Reading a helix-turn-helix surface: worked rounds in antibody design

The target is a helix-turn-helix domain-containing protein from Paenibacillus, and the binder is an antibody Fv with a heavy chain (HC) and a light chain (LC). The site poses a mixed chemical problem. Helix residues Pro8, Leu15, Ile65 and Ile68 offer a greasy surface, while Gln11, Ser12, Gln52 and Tyr66 add polar groups, and Asp23 and Glu69 carry negative charge. A binder has to cover the grease without leaving the polar and charged groups unanswered.

Everything here, structures and effects on binding alike, is computed from models and has not been tested by experiment. Residues are numbered sequentially along each chain, not by an antibody scheme.

Target sequence: MQTDIGQPELQSLLLLMYRNFPDVVNIDQLCVMLGNISTKTAYKLLQAERIQHFKIGRIYKIPKIYIIEYLATVINGTSPSSFHTLPH

Starting design, the first working design: VH: EVQLVESGGGLVQPGGSLRLSCAASGFIILFKRIHWVRQAPGKGLEWVASIHPYFSIGYYADSVKGRFTISADTSKNTAYLQMNSLRAEDTAVYYCARAKRLSVPGLGLDYWGQGTLVTVSS VL: DIQMTQSPSSLSASVGDRVTITCRASQSIKNYLAWYQQKPGKAPKLLIYSATTLQSGVPSRFSGSRSGTDFTLTISSLQPEDFATYYCQQSGGFFGGELTFGQGTKVEIK

Computed backbone of the complex, before any changes:
């Protein structure tokens, strides 16, 4: 299915879809939100700074709003090269 | 199209108060950091305040701390700057502007409003 | 507080000249620096972000570079529409919440 939804509408839809996740999630919740990806893949995204986050000790803490920003960019990003040089 | 429109400027006496509005269209304000930047007549740009709209965290220049409060109403897609205890040196054109991304620093302010003039004079 | 020292404060140049404007940060700011152009009576316009990345729609004669805490905006061949005031701007604080502008450089026609 082609997504013809504009960026603001997509961001609003993603907020609704993930309304039951807390405002700051852990690595396991991030994996679920990204479509049940592996923790190895999630760590690679975080370490590559593809999704901004912070740590408390060794525990990753990821604001939900940054995950939605990332997803909206990826879904509406239309070129494979965009994943290596996402809009800053 | 992305637009930011400032309003609420005007003439006010020293010690007075004024509330500026920054109405956004073409994007959801929740996903953008909003900044206020001012420019006194004949002077350079001075950053005033910004807001992280999701967590409602405001940041302020030392020159305005304790006097100015930034806020956002995401339901109206609008940011506000409440200015109290105004002084002559607060006289300036006030711009609102957005950062390109909420989470990533250093990407600059890609859209600016046209500015609203605040004059503090007795 | 991070201080941004921009130089020169003004310069005179002719169409076709290579123009160089510098900003020095008082401490490391990584690549969190942007450049703006402002014409009288207008809002600033973003030229360069992340120290070296050209904003969409900005002519390729504009370029940015970084060496440590020294940042440079270069106009390779000045055009009539480039006579304006230029500002650098650093981003700091939690996720870029705090900004500092340089003092500005006025580029005037000779």
């Amino acid at each position: 299915m082609q997504t013809d939804i504009g960026q603001p509408e997509l961001q609003s839809l993603l907020l609704l879809m993930y309304r039951n996740f807390p405002d700051v999630v852990n690595i396991d919740q991030l994996c679920v939100m990204l479509g049940n990806i592996s923790t190895k893949t999630a760590y690679k995204l975080l370490q590559a700074e593809r999704i901004q986050h912070f740590k408390i000790g060794r525990i990753y803490k990821i604001p939900k709003i940054y995950i939605i920003e990332y997803l909206a960019t990826v879904i509406n990003g239309t070129s494979p090269s965009s994943f290596h040089t996402l809009p800053h | 199209e992305v637009q930011l429109v400032e309003s609420g400027g005007g003439l006010v006496q020293p010690g007075g108060s004024l509330r500026l509005s920054c109405a956004a269209s073409g994007f959801i304000i929740l996903f953008k950091r909003i900044h206020w930047v001012r420019q006194a007549p004949g002077k350079g740009l001075e950053w005033v305040a910004s807001i992280h709209p999701y967590f409602s965290i405001g940041y302020y220049a030392d020159s305005v701390k304790g006097r100015f409060t930034i806020s956002a109403d995401t339901s109206k897609n609008t940011a506000y700057l409440q200015m109290n205890s105004l002084r002559a040196e607060d006289t300036a054109v006030y711009y609102c502007a957005r950062a390109k991304r909420l989470s990533v620093p250093g990407l600059g302010l890609d859209y600016w409003g046209q500015g609203t003039l605040v004059t503090v004079s007795s | 507080d991070i201080q941004m020292t921009q130089s020169p404060s003004s310069l005179s140049a002719s169409v076709g000249d290579r123009v160089t404007i510098t900003c020095r940060a008082s401490q490391s700011i990584k690549n969190y620096l942007a450049w703006y152009q402002q014409k009288p009576g207008k809002a600033p316009k973003l030229l360069i972000y992340s120290a070296t990345t050209l904003q969409s729609g900005v002519p390729s004669r504009f370029s940015g570079s970084r060496s440590g805490t020294d940042f440079t905006l270069t106009i390779s061949s000045l055009q009539p529409e480039d006579f304006a005031t230029y500002y650098c701007q650093q981003s700091g604080g939690f996720f870029g919440g705090e900004l500092t502008f340089g003092q500005g450089t006025k580029v005037e026609i000779k």

In the starting model, HC Phe31 lies against target Gln11, Leu15, Ile65 and Ile68. HC Tyr54 hydrogen-bonds to Asp23, HC Arg101 forms a salt bridge with Glu69, and HC Leu102 covers Ile65 and Tyr66. Each round below changes the working design, and a mutation is kept only if predicted binding improves.

Does combining HC Ile28→Phe, Phe31→Leu, Ser103→Ala and Leu107→Arg improve binding to the target?

Prediction: No, it makes binding worse. The working design stays as it is. Before the change, Ile28 touches Pro8, Phe31 covers the greasy helix surface, and Ser103 hydrogen-bonds to Glu69; Leu107 has no lasting contact. The variant's model is too uncertain to compare contacts. Alanine has no hydroxyl to bond with Glu69, which may contribute, but the four mutations cannot be separated.

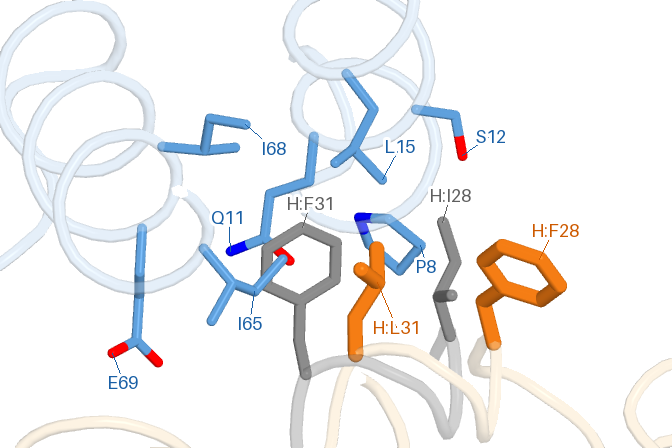
HC Ile28→Phe and Phe31→Leu, old side chains gray and new ones orange, with target residues including Pro8, Leu15, Ile65 and Ile68 in blue. In every panel, a dashed line is a polar contact in that particular model; the text follows the consensus of the predictions, so the two can differ.

Compared with the working design, does LC Glu98→Gly improve binding to the target?

Prediction: Yes, binding improves by a large margin, and the glycine is carried forward. Residue 98 sits in CDR-L3 and has no lasting target contact before or after. Nearby, LC Phe94 gains contact with Gln52 while LC Phe95 loses Gln52 and Tyr66. These contacts do not explain so large a gain. Removing a negative charge may suit a site that holds Asp23 and Glu69, but that is only an inference.

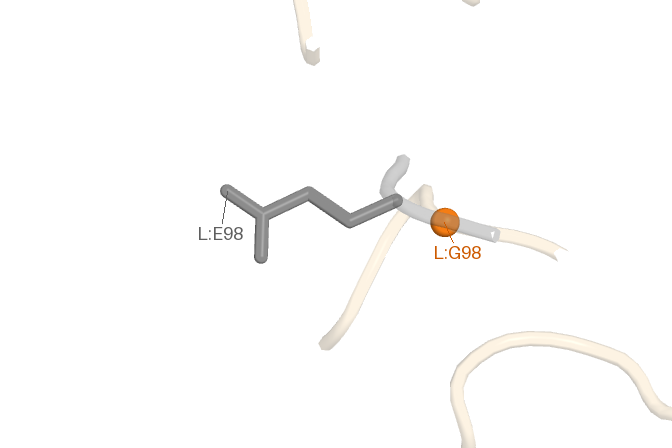
LC Glu98→Gly, with no target residue close enough to be drawn.

Before HC Gly26→Arg, Phe27→Glu, Phe31→Tyr and Leu107→Ile go on the order sheet together: do they hurt binding?

Prediction: Yes, binding suffers badly, and all four are dropped. In the working design, Gly26 and Phe27 lie at the edge of Pro8, Phe31 now reaches Ile5 as well as its earlier partners, and Leu107 rests on Thr3. The variant gives no dependable pose. Adding charge and polarity to a largely greasy contact region probably costs binding, though no single mutation can be blamed.

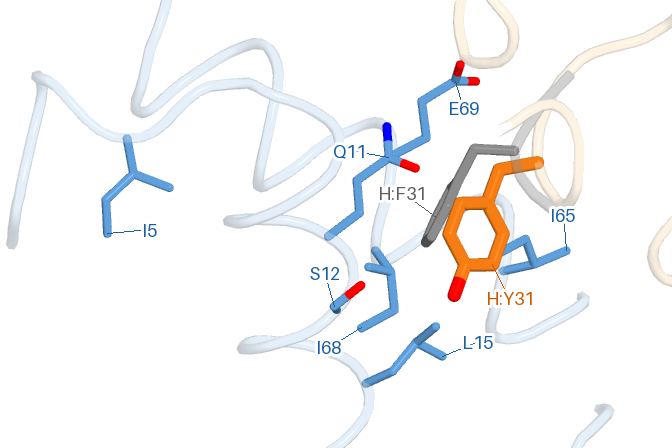
HC Phe31→Tyr, with target residues including Ile5, Gln11, Leu15, Ile65 and Ile68.

HC Leu107→Ala: good idea or bad idea for binding?

Prediction: Bad idea; binding drops, and leucine stays. This CDR-H3 residue touches Thr3, and alanine loses that contact. The effects spread: HC Leu30 loses Leu15 and Ile65, and HC Phe31 loses Ile68, while HC Tyr54 gains Leu15. The likely reason is size, since alanine has too little side chain to fill leucine's place.

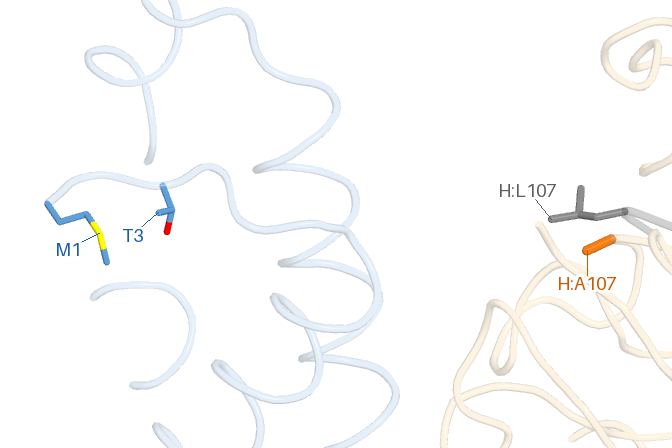
HC Leu107→Ala, with target residues Met1 and Thr3.

Does HC Phe27→Leu improve binding to the target?

Prediction: No, it makes binding much worse, so phenylalanine is kept. Phe27, in CDR-H1, only grazes Pro8, and leucine has no lasting contact at all. Yet the whole pose shifts: HC Leu30 loses Leu15 and Ile65, and HC Phe31 exchanges Leu15 for Ser12. The aromatic ring at 27 seems to matter more for supporting its neighbors than for touching the target.

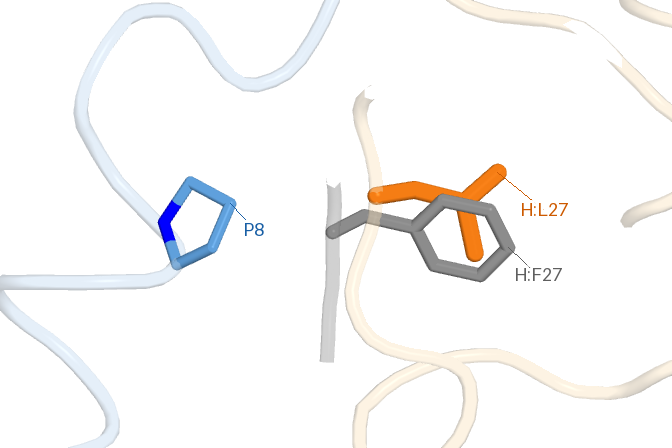
HC Phe27→Leu, with target residue Pro8.

Set against the working design, does the version with HC Gly26→Glu, Tyr54→Ile, Lys100→Tyr and Leu102→Phe bind better?

Prediction: No, binding declines sharply, and the working design is unchanged. Tyr54 starts with a hydrogen bond to Asp23 and contact with Ile65. Leu102 covers Ile65 and Tyr66, and its backbone hydrogen-bonds to Glu69. Gly26 and Lys100 have only marginal contacts, with Pro8 and Thr3. The new pose is unreliable. Isoleucine cannot make a side-chain hydrogen bond to Asp23, a plausible part of the loss, but the four changes came together.

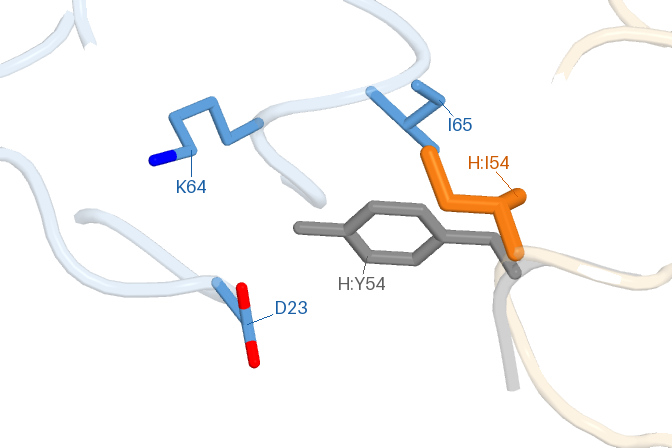
HC Tyr54→Ile, laid onto the earlier design's pose, with target residues Asp23, Lys64 and Ile65.

Before ordering HC Leu30→Ile and Val104→Thr with LC Phe94→Ile and Gly97→Ala: does this set hurt binding?

Prediction: No, it actually helps, and all four mutations join the working design. Ile30 keeps leucine's contacts with Leu15 and Ile65, as its similar greasy character would suggest. Thr104 gives up Met1, LC Ile94 gives up Gln52, and LC residue 97 touches nothing lasting in either form. With contacts lost rather than gained, the model does not show where the benefit comes from, and no one mutation earns the credit.

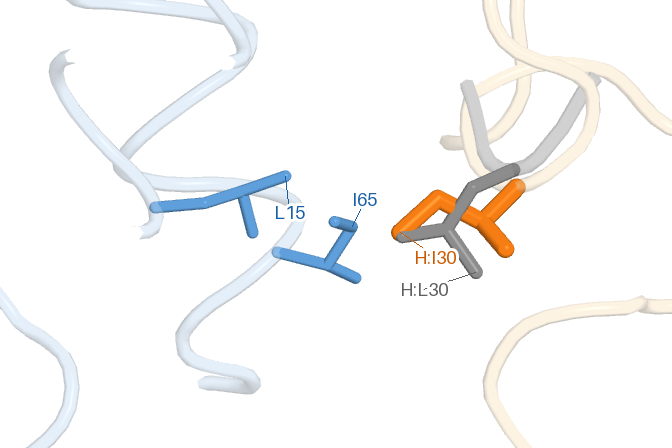
HC Leu30→Ile, with target residues Leu15 and Ile65.

LC Thr53→Ser: good or bad for binding?

Prediction: Neither, really. Binding holds steady, and threonine stays. This CDR-L2 position has no lasting target contact with either side chain. Serine is simply threonine without a methyl group, so a small change away from the interface plausibly goes unnoticed.

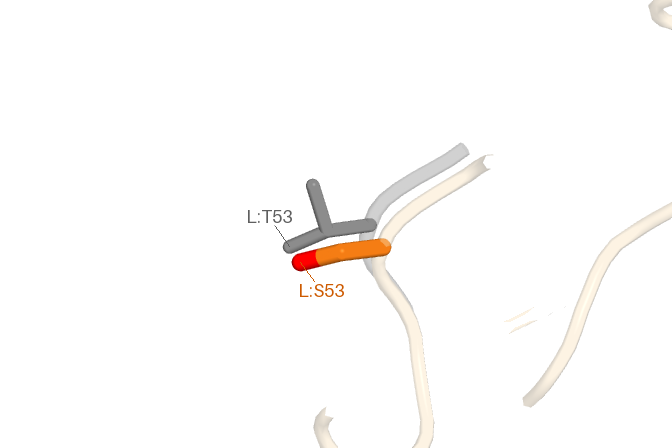
LC Thr53→Ser, with no target residue close enough to be drawn.

Does HC Tyr54→Val improve binding to the target?

Prediction: No, it makes binding far worse, and tyrosine remains. Tyr54, in CDR-H2, hydrogen-bonds to Asp23 and also lies against Asp23 and Ile65. The valine version has no trustworthy pose. Valine is smaller and has no polar group in its side chain, so it probably cannot serve both the charged and the greasy neighbor.

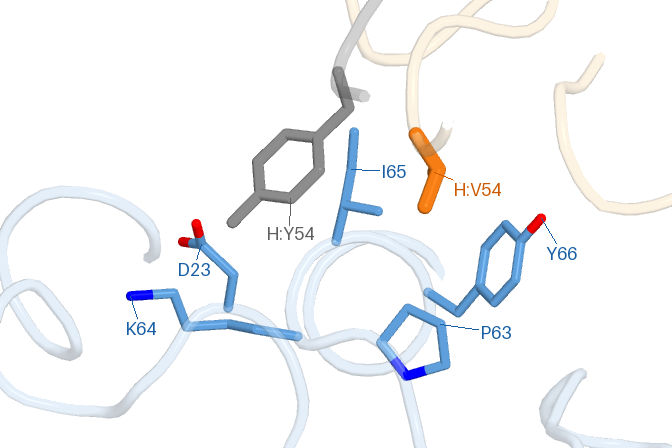
HC Tyr54→Val, with target residues Asp23, Pro63, Lys64, Ile65 and Tyr66.

Compared with the working design, does HC Lys32→Tyr improve binding?

Prediction: Yes, binding improves, and Tyr32 is carried forward. Neither lysine nor tyrosine makes a lasting target contact at this CDR-H1 position. The one recorded gain is elsewhere: the backbone of HC Ser103 now hydrogen-bonds to Glu69. Replacing a charged, flexible chain with an aromatic one may help the neighboring loops settle, but the contacts do not prove it.

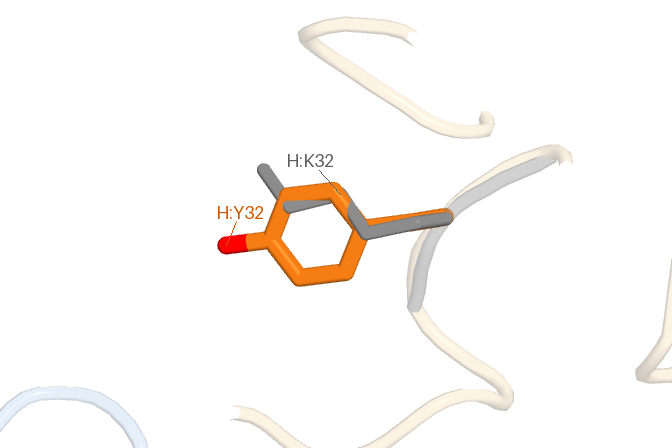
HC Lys32→Tyr, with no target residue close enough to be drawn.

Before HC Tyr54→Arg reaches the order sheet: does it hurt binding?

Prediction: Yes, binding suffers heavily, and tyrosine stays. The positive arginine does form a salt bridge with Asp23, but contact with Ile65 is lost. Elsewhere, HC Phe55 loses Val24 and HC Arg101 loses its salt bridge with Glu69. The inference is that charge pairing alone does not replace a side chain that is both aromatic and polar.

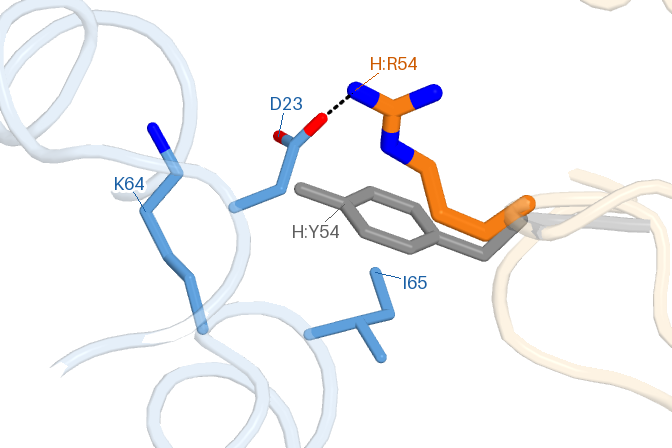
HC Tyr54→Arg, with target residues Asp23, Lys64 and Ile65.

HC Ile28→Asn, Ile30→Tyr and Ile57→Thr, plus LC Ile94→Tyr: good idea or bad?

Prediction: Bad idea; binding drops steeply, and none is kept. Ile28 sits firmly against Pro8 and Ser12, whereas Asn28 only brushes Pro8, Gln11 and Ser12. Tyr30 still reaches Leu15 and Ile65, and the other two positions have no lasting contacts before or after. Polar asparagine is probably a poor stand-in for isoleucine beside Pro8, though the mutations were not tested separately.

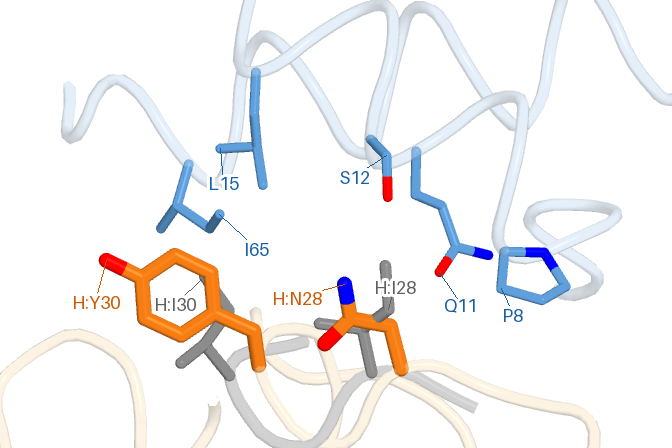
HC Ile28→Asn and Ile30→Tyr, with target residues Pro8, Gln11, Ser12, Leu15 and Ile65.

Does HC Leu102→Phe improve binding to the target?

Prediction: No, it makes binding much worse, and leucine is retained. Phe102 keeps every contact listed for Leu102: Ile65, Tyr66 and the backbone hydrogen bond to Glu69. The pose shifts, however, and HC His52 loses its hydrogen bond to Tyr66 while HC Phe55 loses Val24. A bulkier ring in this CDR-H3 position likely disturbs the fit around it.

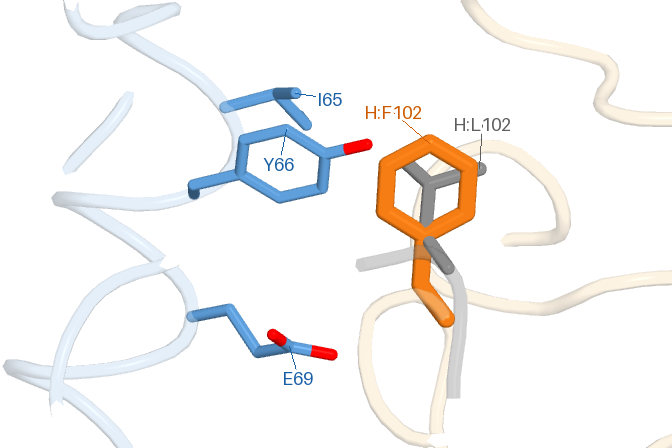
HC Leu102→Phe, with target residues Ile65, Tyr66 and Glu69.

Is the HC Phe31→Gln version a better binder than the working design?

Prediction: No, binding declines severely, and phenylalanine stays. Phe31 touches Gln11, Leu15, Ile65 and Ile68, so three of its four partners are greasy. The glutamine version yields no dependable pose. Its polar side chain is probably a poor match for that surface.

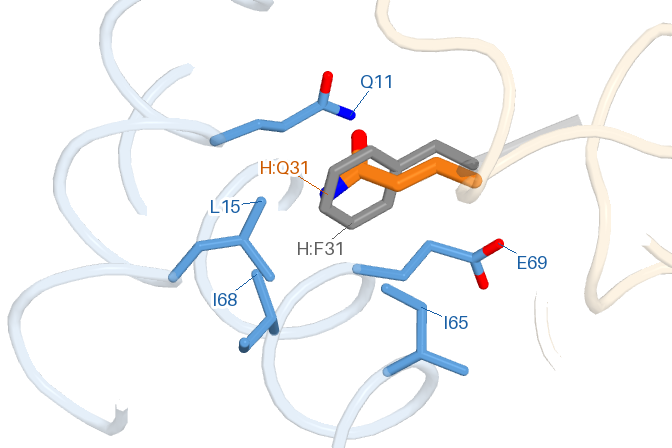
HC Phe31→Gln, laid onto the earlier design's pose, with target residues including Gln11, Leu15, Ile65 and Ile68.

Before ordering HC Phe31→Leu: does it hurt binding?

Prediction: Yes, binding suffers, and phenylalanine is kept. Leu31 touches Ile5, Gln11 and Ile65 but loses Leu15 and Ile68, and HC Ile30 loses Ile65. New contacts from HC Ile28 to Gln11, including a backbone hydrogen bond, and from HC Tyr32 to Ile5 do not make up for this. Leucine is greasy but smaller and not aromatic, so it likely covers the patch less fully.

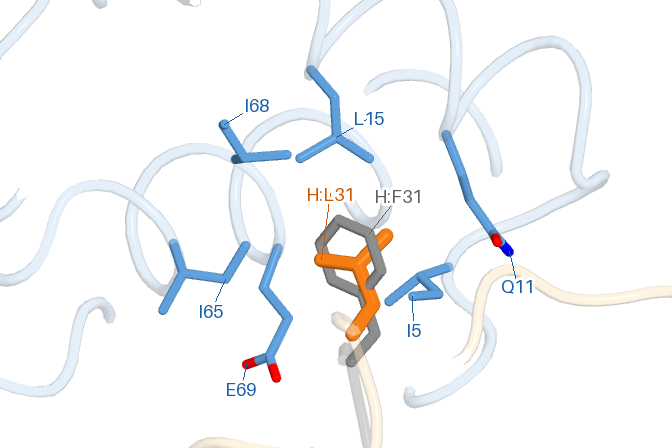
HC Phe31→Leu, with target residues including Ile5, Leu15, Ile65 and Ile68.

The best design overall is therefore the one reached with HC Lys32→Tyr. It also carries LC Glu98→Gly and the set HC Leu30→Ile, HC Val104→Thr, LC Phe94→Ile and LC Gly97→Ala. It is predicted to bind far better than the start.

Final design: VH: EVQLVESGGGLVQPGGSLRLSCAASGFIIIFYRIHWVRQAPGKGLEWVASIHPYFSIGYYADSVKGRFTISADTSKNTAYLQMNSLRAEDTAVYYCARAKRLSTPGLGLDYWGQGTLVTVSS VL: DIQMTQSPSSLSASVGDRVTITCRASQSIKNYLAWYQQKPGKAPKLLIYSATTLQSGVPSRFSGSRSGTDFTLTISSLQPEDFATYYCQQSGGIFGAGLTFGQGTKVEIK

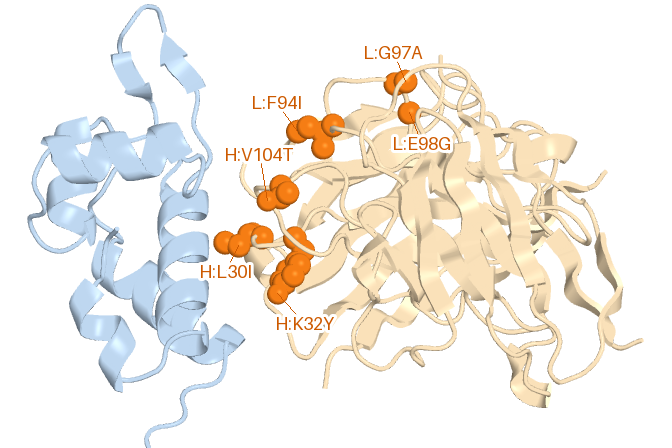
The whole final complex, with the target pale blue, the binder pale orange and the side chains that differ from the start shown as orange spheres.

What does this target want from a binder? The predictions favor a heavy-chain interface. At HC 31 they favor phenylalanine over the greasy helix patch: leucine alone weakens binding, glutamine alone does so severely, and tyrosine fails within a group. At HC 54 they favor tyrosine, which serves both Asp23 and Ile65; valine and arginine each fail alone, and isoleucine fails in company.

At HC 102 they favor leucine over the bulkier phenylalanine. HC 27 wants its aromatic ring and HC 107 a side chain larger than alanine, even though their target contacts are slight. At HC 30, leucine and isoleucine make the same contacts, while tyrosine appears only in a losing group. At HC 28, isoleucine suits Pro8; phenylalanine and asparagine were tried only in losing groups, so the case against them is weaker.

Near Glu69, the model relies on HC Arg101 for a salt bridge and HC Ser103 for hydrogen bonds. Arg101 was never varied, and Ser103 only within a group. Finally, the predictions favor avoiding glutamate at LC 98 and preferring tyrosine to lysine at HC 32, two reminders that a residue can matter without touching the target.